Client: My target is the bacterial large ribosomal subunit protein uL18: MKRLIAQAKRRQKRKLRIRSVVKGTAEQPRLSVFKSNKHFSAQAIDDLKGVTLASISDLEKELKITSTNVEGVKALGKELGKRLKEKNIMNVVFDRNGFVYHGVIKSFADAVREAGIKF

My starting nanobody is: QVQLVESGGGLVQPGGSLRLSCAASGFTLSNYDVAWFRQAPGKEREGVSWLWGINGGTTYVDSVKDRFTISRHNANNTVYLQMNMLKPEDTAIYYCAARRIYPGPGTNGGYQYWGQGTQVTVSS

The predicted pose of the binder on its target:
């Protein structure tokens, strides 16, 4: 009976460690989204330096976003894509931040891709 | 009023372990993304580990994977960095930093709150 149980226990402890999936750099920042019932925002992050290279929020009055539905987040995605290109950022790693890749999250991501950003 | 305080640094021999603490006051860390950064002499500050506030996920740079573990204890509003198998190249000032889960109108992104730093020295 002896000690394959110890090996299995060590392996299980290792599996319980959550691994990093995504980290951003200046060349390929992490595009992180956040959504609440009323608001939508996103940031392109250089995680190594701890800086946000570009961001977008529905609260920016110049964008005239009245609702964070599919159409509203498409507008946010288009503008973020423009901001990224202005900083010579053409590639990101998408981080849905635990949100399901559906509905407004997918619509936002599609709009960022349509603006010419690869991920 | 909002404050992060690091502790737990010190001198340790190669292969040793340290646990850093980041205690927050003036806000609740569970509503924030929290990260550890380090700055070695003559180098730029770099991120080493992240704890994401929404889903509890963790991210590590490759150089510390499987040696460092970030965790949160909500009861005492503290984030820890367990550092095992320490190497001389881990010598640095370690900083705790936090940012809101989603930015409000007054935030510019990035990390808004930083501790004062705690020195970690790994030397034979």
């Amino acid at each position: 009976m002896k000690r394959l149980i110890a090996q299995a226990k060590r392996r299980q402890k290792r599996k319980l460690r959550i691994r990093s999936v995504v980290k951003g750099t200046a060349e390929q920042p992490r595009l992180s989204v956040f959504k609440s019932n009323k608001h939508f925002s996103a940031q392109a992050i250089d995680d190594l330096k701890g800086v946000t290279l570009a961001s977008i929020s529905d609260l920016e009055k110049e964008l005239k976003i009245t609702s964070t539905n599919v159409e509203g987040v498409k507008a946010l995605g288009k503008e973020l894509g423009k901001r990224l290109k202005e900083k010579n950022i053409m590639n990101v790693v998408f981080d849905r931040n635990g949100f399901v890749y559906h509905g407004v999250i997918k619509s936002f991501a599609d709009a960022v891709r349509e603006a010419g950003i690869k991920f | 009023q909002v404050q992060l305080v690091e502790s737990g640094g010190g001198l340790v021999q190669p292969g040793g372990s340290l646990r850093l603490s980041c205690a927050a006051s003036g806000f609740t860390l569970s509503n924030y993304d929290v990260a550890w950064f380090r700055q070695a002499p003559g180098k730029e500050r770099e991120g080493v580990s992240w704890l994401w506030g929404i889903n509890g996920g963790t991210t590590y740079v490759d150089s510390v994977k499987d040696r460092f573990t970030i965790s949160r204890h909500n009861a005492n509003n503290t984030v820890y960095l367990q550092m095992n198998m320490l190497k001389p190249e881990d010598t640095a000032i370690y900083y705790c930093a936090a940012r809101r889960i989603y930015p409000g109108p007054g935030t510019n992104g990035g990390y808004q709150y930083w501790g004062q730093g705690t020195q970690v020295t790994v030397s034979s």

How does it sit?

Consultant: The prediction finds no reliable placement for it. Every structure and effect here is computed rather than measured, with effects judged by a structure predictor's rating of the interface. Numbering runs sequentially along each chain, not by an antibody scheme, and edits always refer to the binder.

Client: What does p.Ile54Pro + p.Tyr102Leu + p.Gly110Lys do, across CDR2 and CDR3?

Consultant: None of these residues has a known partner yet. The modelled interface is essentially unchanged and the binder remains unplaced, so the start stays the working design.

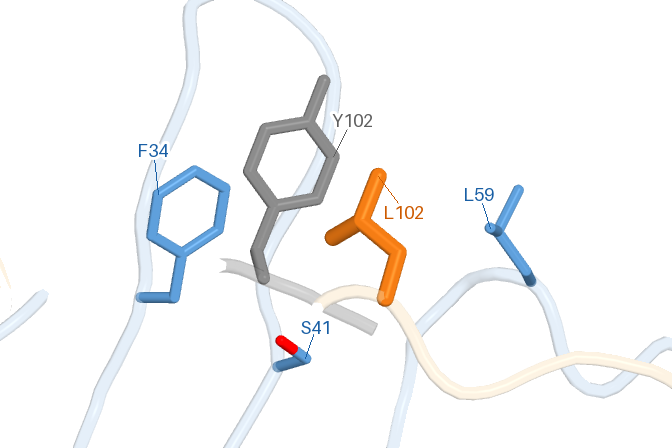
The p.Tyr102Leu site with target Phe34, Ser41 and Leu59, showing the old side chain in gray, the new in orange and target residues in blue. Each close-up shows one of several predicted models, with close polar atoms joined by dashes; the text goes by what most predictions agree on, which may be fewer bonds.

Client: And p.Gly110Lys + p.Tyr111Ile in CDR3?

Consultant: The modelled interface deteriorates. With neither design reliably placed, contacts cannot say why.

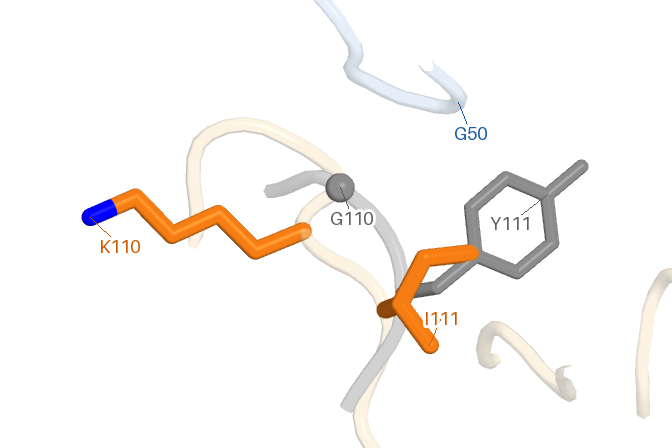
The edits p.Gly110Lys + p.Tyr111Ile with target Gly50.

Client: What about p.Gly109Arg, in the same loop?

Consultant: It is predicted to be harmful. A flexible glycine becomes a long cation, but there is still no trustworthy pose to interpret.

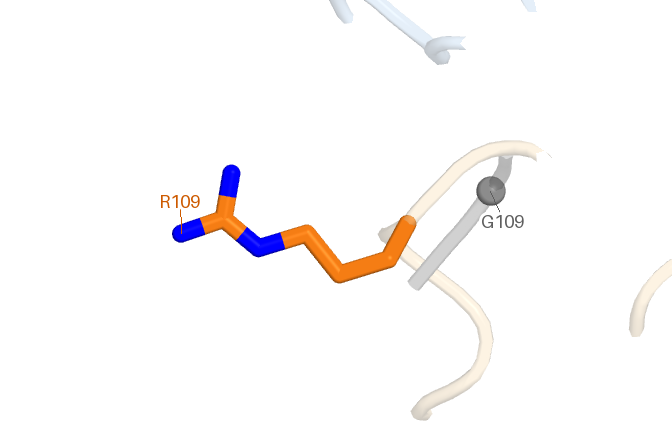
The p.Gly109Arg site, with no target residue close enough to draw.

Client: And p.Trp50Gln in CDR2?

Consultant: That design is inferior by the score and also unplaced. The lost aromatic surface may matter.

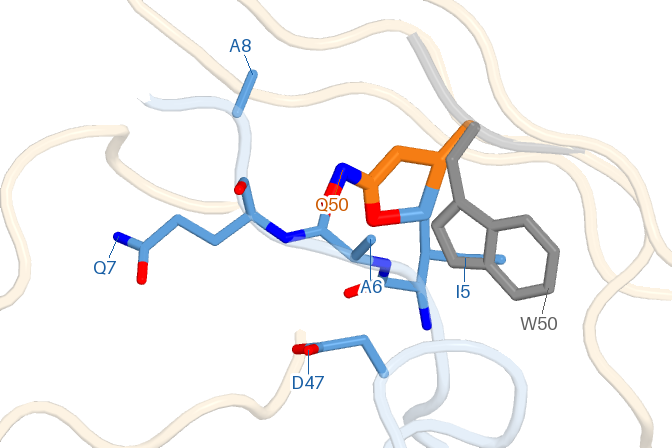
The edit p.Trp50Gln with target Ile5, Gln7 and Asp47.

Client: How does p.Gly57Ser + p.Arg99Gln fare, in CDR2 and CDR3?

Consultant: The modelled interface improves greatly, and this becomes the working design. The binder now has a defined pose: its Ser57 grazes target Arg19, Ser20 and Val21, and its Gln99 hydrogen-bonds to target Asp47. Removing a positive charge near the target's arginines may help, though neither edit is isolated.

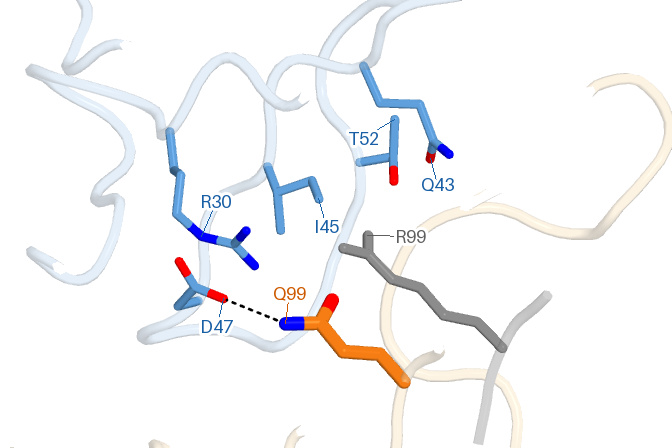
The edit p.Arg99Gln with target Arg30, Gln43, Ile45 and Asp47.

Client: Binder Thr59 in CDR2 hydrogen-bonds to the backbone of target Val21. What about p.Thr59Ser?

Consultant: It is predicted to be harmless, without gain, so threonine stays. Serine rests against target Lys23 instead. The binder also loses the salt bridge from its Glu46 to target Lys49 and the bond from its Asn55 to target Arg19, suggesting that these links are dispensable here.

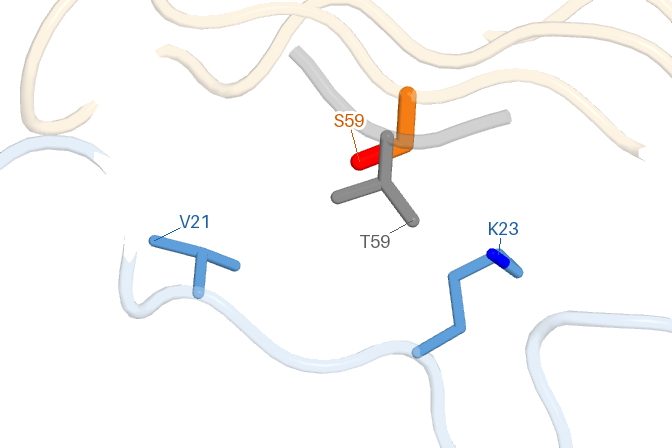
The edit p.Thr59Ser with target Val21 and Lys23.

Client: Binder Trp52 in CDR2 lies against target Val21, Lys23, Arg30 and Asp47. What does p.Trp52Leu do?

Consultant: The modelled interface deteriorates sharply, and the pose becomes uncertain. Leucine is probably too small to span those residues, and it has no ring to lay against the lysine and arginine.

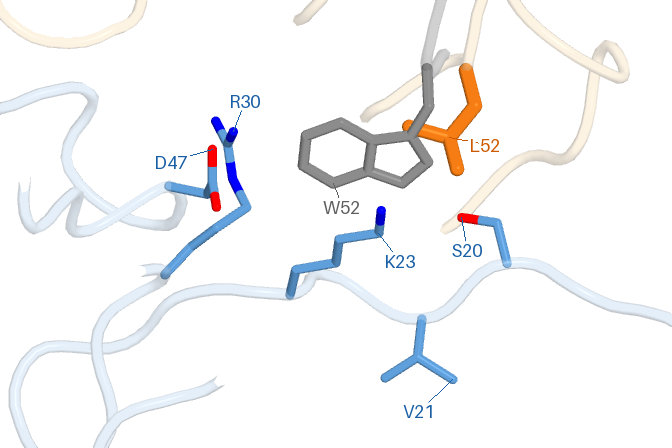
The edit p.Trp52Leu with target Val21, Lys23, Arg30 and Asp47.

Client: Nearby, binder Trp50 contacts target Lys23, Asp47 and Leu48, and hydrogen-bonds to the Asp47 backbone. What about p.Trp50Arg?

Consultant: This is far inferior by the score, with no dependable placement. Arginine can donate hydrogen bonds but, like glutamine earlier, it lacks the broad hydrophobic face this site seems to favor.

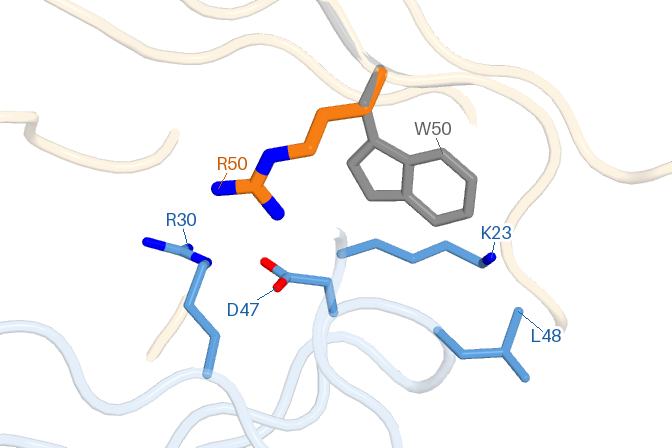
The edit p.Trp50Arg with target Lys23, Arg30, Asp47 and Leu48.

Client: And p.Trp52Phe, keeping a ring against target Val21, Lys23, Arg30 and Asp47?

Consultant: It is predicted to be very harmful, and the pose is lost. Aromatic character alone seems insufficient; the site probably needs tryptophan's larger double ring.

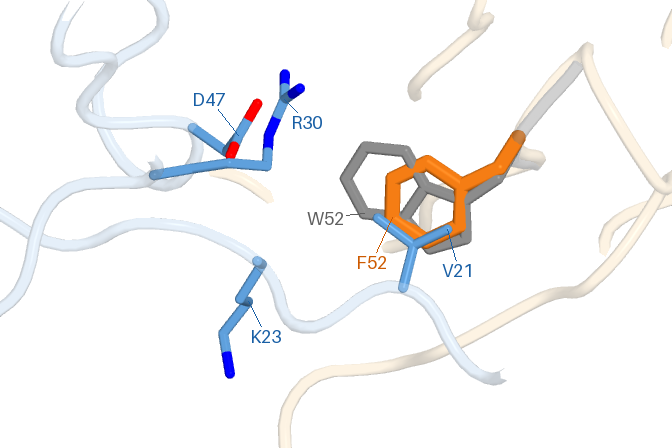
The edit p.Trp52Phe with target Val21, Lys23, Arg30 and Asp47.

Client: What about p.Trp52Leu + p.Gln99Arg + p.Gly110Arg? Besides the tryptophan's contacts, binder Gln99 bonds to target Asp47, and the Gly110 backbone to target Gln43 and Thr52.

Consultant: The design is far inferior by the score and cannot be placed reliably. The leucine does that much alone, so we learn little about the arginines.

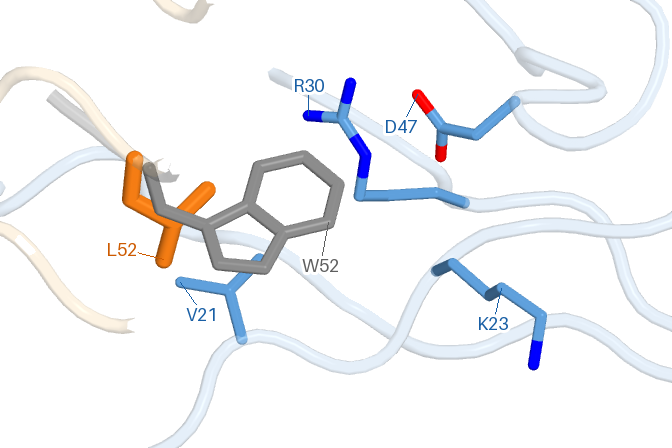
The p.Trp52Leu site with target Val21, Lys23, Arg30 and Asp47.

Client: Take p.Gln99Arg + p.Tyr102Arg + p.Gly104Leu, all in CDR3. Binder Gln99 bonds to target Asp47. Tyr102 meets target Phe34, Asn97 and Phe99, bonding to the Asn97 backbone, while Gly104 skims target Phe34.

Consultant: The modelled interface deteriorates badly, and the pose shifts. Binder Arg99 forms a salt bridge with target Asp47 but sits near target Arg19 and Arg30. Binder Arg102 keeps contact with target Asn97 and Phe99, and the Leu104 backbone bonds to target Gln43. Charge repulsion at position 99 may outweigh the salt bridge, although the other edits could contribute.

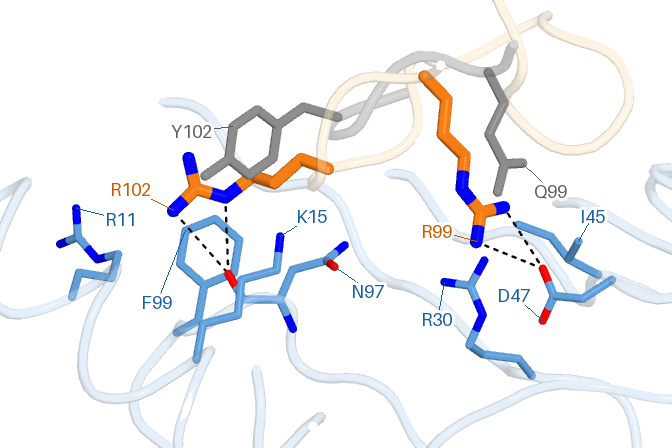
The edits p.Gln99Arg + p.Tyr102Arg with target Arg30, Asp47, Asn97 and Phe99.

Client: And p.Trp52Lys + p.Gly104Tyr, changing the ring beside target Lys23 and Arg30 and the glycine near target Phe34?

Consultant: The pair is predicted to be strongly harmful, leaving no settled pose. Lysine gives up the ring and brings positive charge to a basic patch, which could suffice. The tyrosine's share is unknown.

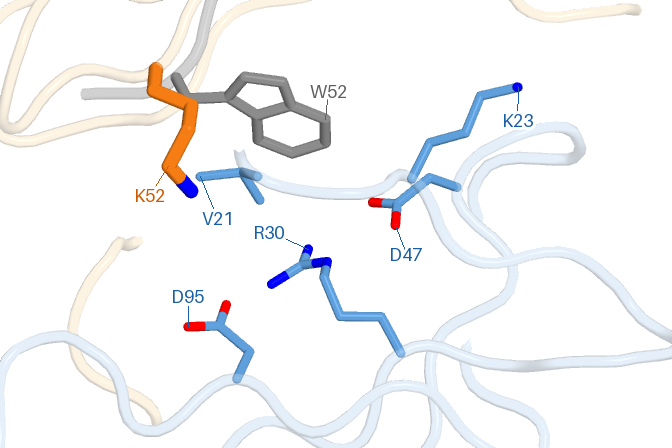
The edit p.Trp52Lys with target Val21, Lys23, Arg30 and Asp47.

Client: What of p.Tyr102Arg + p.Pro103Trp + p.Gly106Pro in CDR3? Binder Tyr102 meets target Phe34, Asn97 and Phe99, Pro103 rests on target Gln43, and Gly106 has no lasting partner.

Consultant: This is superior by the score and becomes the working design. Binder Arg102 lies along target Asn97 and Phe99 and bonds to the Gly98 backbone, while Trp103 brushes target Phe34. Binder Pro106 settles against target Ser41, Ser57 and Leu59. Proline may stiffen the loop while adding contact, but credit belongs to the set.

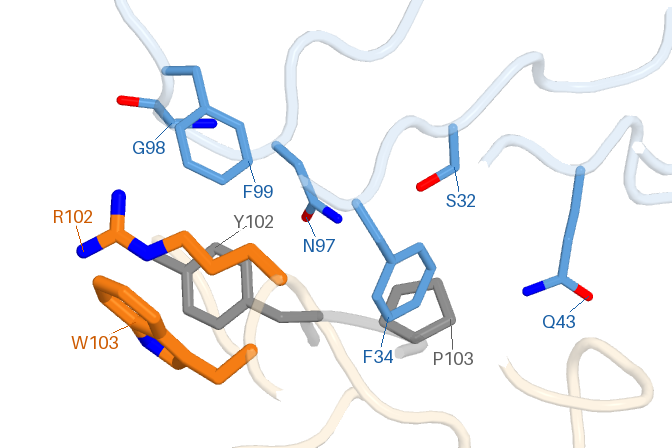
The edits p.Tyr102Arg + p.Pro103Trp with target Phe34, Gln43, Asn97, Gly98 and Phe99.

Client: Then p.Arg100Met + p.Arg102Tyr? Binder Arg100 only skims target Phe34, whereas Arg102 engages target Asn97, Gly98 and Phe99.

Consultant: The modelled interface deteriorates steeply as the pose moves. Binder Met100 finds no stable partner, Tyr102 just reaches target Gln12, and both CDR2 tryptophans lose some contact. Tyrosine fits position 102 in an earlier working design, so the cause may be the methionine or the altered loop around it.

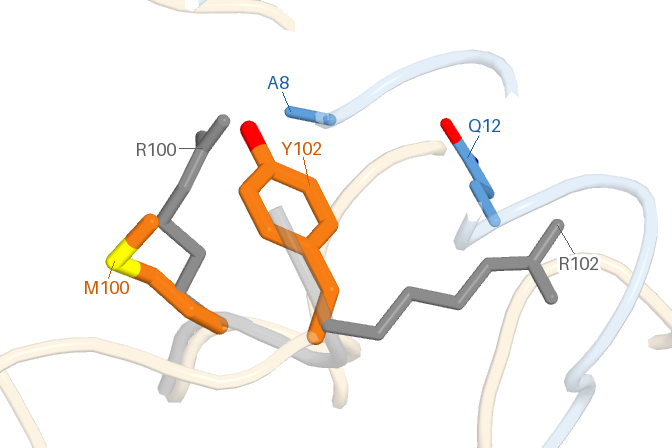
The edits p.Arg100Met + p.Arg102Tyr with target Ala8 and Gln12.

Client: How about p.Trp52Ile + p.Ser57Tyr? Binder Trp52 still covers its patch around target Lys23 and Arg30, and Ser57 lightly meets target Ser20 and Val21.

Consultant: The result is far inferior by the score, and placement is no longer reliable. As with the other replacements at 52, losing the large ring is the likely cause; the tyrosine cannot be judged separately.

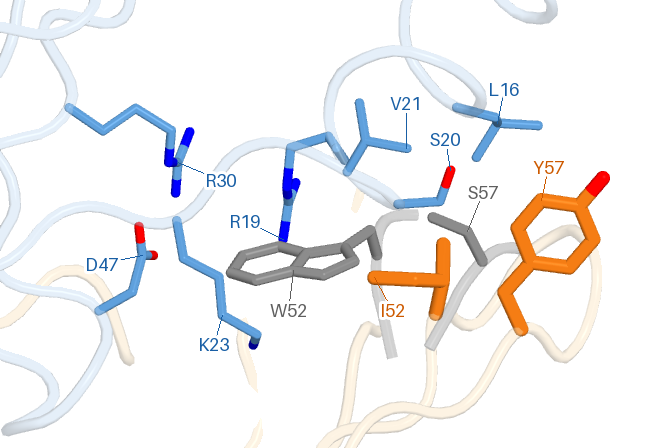
The edits p.Trp52Ile + p.Ser57Tyr with target Ser20, Val21, Lys23 and Arg30.

Client: And p.Asp33Trp + p.Ile101Thr + p.Arg102Thr? Binder Asp33 in CDR1 grazes target Arg30, the Ile101 backbone bonds to target Asn97, and Arg102 engages target Asn97 through Phe99.

Consultant: Together they are predicted to be very harmful. Binder Trp33 leans on target Arg30 and Thr101 keeps the backbone bond, but Thr102 merely brushes target Phe34. Binder Ile54 also loses target Asn97 and Gly98. Weaker coverage of that target loop may be responsible, as may removing an acid beside target Arg30.

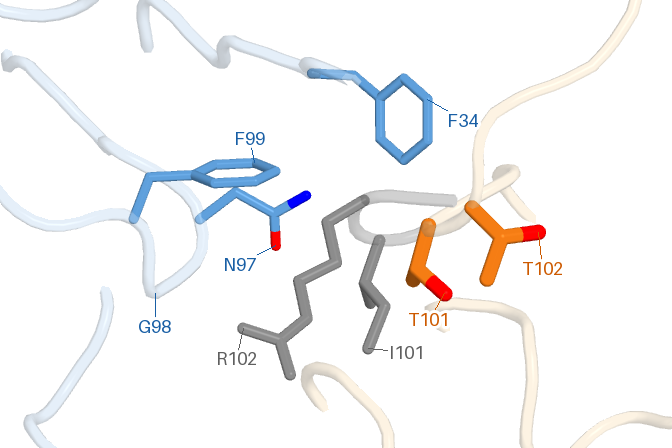
The edits p.Ile101Thr + p.Arg102Thr with target Phe34, Asn97, Gly98 and Phe99.

Client: Binder Thr107 in CDR3 hydrogen-bonds to target Gln43. What does p.Thr107Gln do?

Consultant: The modelled interface improves substantially, making this the working design. Glutamine itself has no persistent target contact. However, binder Trp103 gains target Ser32 and Val33, and Arg102 trades target Phe99 for Phe34, while binder Gly110 loses its bond to target Gln43. The benefit seems indirect: releasing the threonine may let the loop settle against the target's strands.

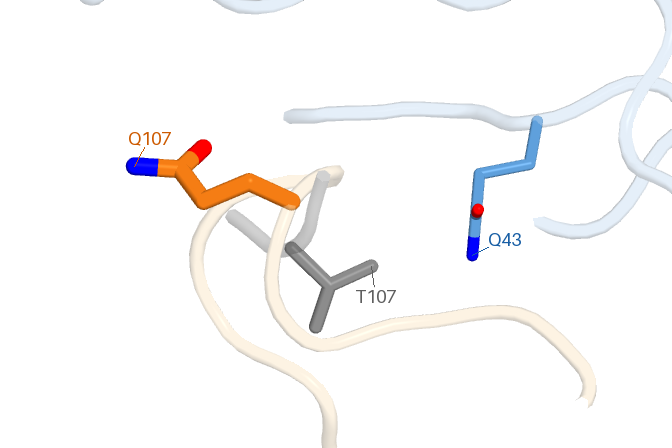
The edit p.Thr107Gln with target Gln43.

Client: What about p.Gln99Gly + p.Tyr111Asn? Binder Gln99 now lightly contacts target Arg30, Ile45 and Asp47. Tyr111 bonds to target Asp47 and lies against it and Gly50.

Consultant: The modelled interface deteriorates severely, with no credible pose left. Both edits strip side-chain bulk from around target Asp47, and glycine may also loosen the loop. Their shares cannot be separated.

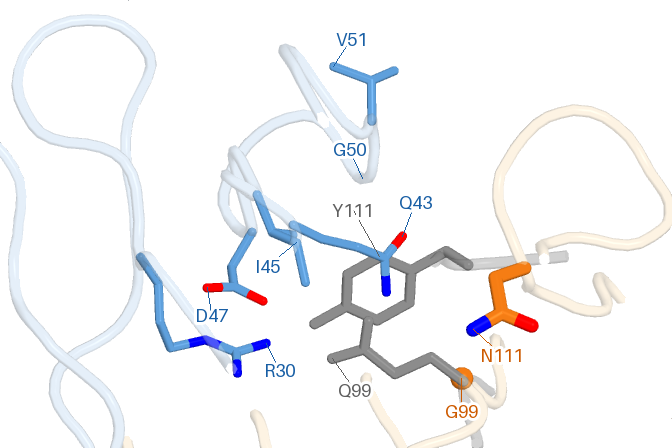
The edits p.Gln99Gly + p.Tyr111Asn with target Arg30, Ile45, Asp47 and Gly50.

Client: Which design comes out best overall?

Consultant: The one carrying p.Gly57Ser + p.Arg99Gln + p.Tyr102Arg + p.Pro103Trp + p.Gly106Pro + p.Thr107Gln. It is far superior to the start by the score, with a confidently predicted interface: QVQLVESGGGLVQPGGSLRLSCAASGFTLSNYDVAWFRQAPGKEREGVSWLWGINGSTTYVDSVKDRFTISRHNANNTVYLQMNMLKPEDTAIYYCAAQRIRWGPPQNGGYQYWGQGTQVTVSS

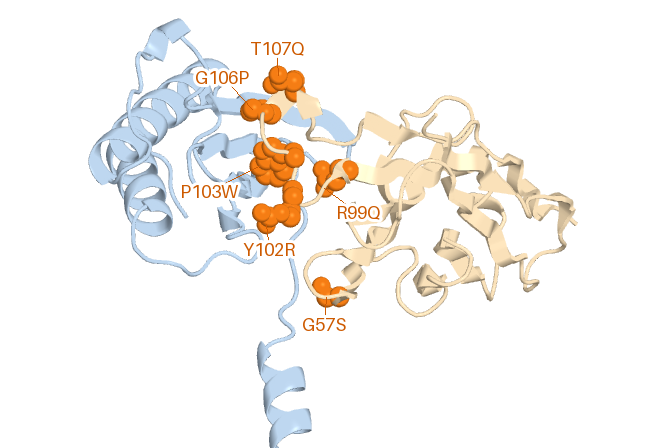
The whole final complex, with the target pale blue, the binder pale orange and side chains that differ from the start as orange spheres.

Client: So what does this target want from a binder?

Consultant: The predictions favor tryptophans at binder positions 50 and 52, covering the target patch formed by Val21, Lys23, Arg30, Asp47 and Leu48. Near target Asp47, the favored designs pair a neutral Gln99 with Tyr111, which supplies a ring and a hydrogen bond.

They also favor a CDR3 that lies against the target's strands, with binder Arg102 on target Phe34, bulky Trp103 across target Ser32 to Phe34, and compact Pro106 beside target Ser41 and Ser57. Position 107 does better with glutamine than threonine, despite giving up a hydrogen bond. At the edges, binder Ile54 meets target Asn97 and Gly98, and framework Phe37 and Glu44 meet target Lys49.

The predictions argue most clearly against replacing either CDR2 tryptophan, even with phenylalanine at 52. Less certainly, since those edits come in groups, they disfavor adding positive charge near target Arg19 and Arg30 or shrinking the side chains around target Asp47.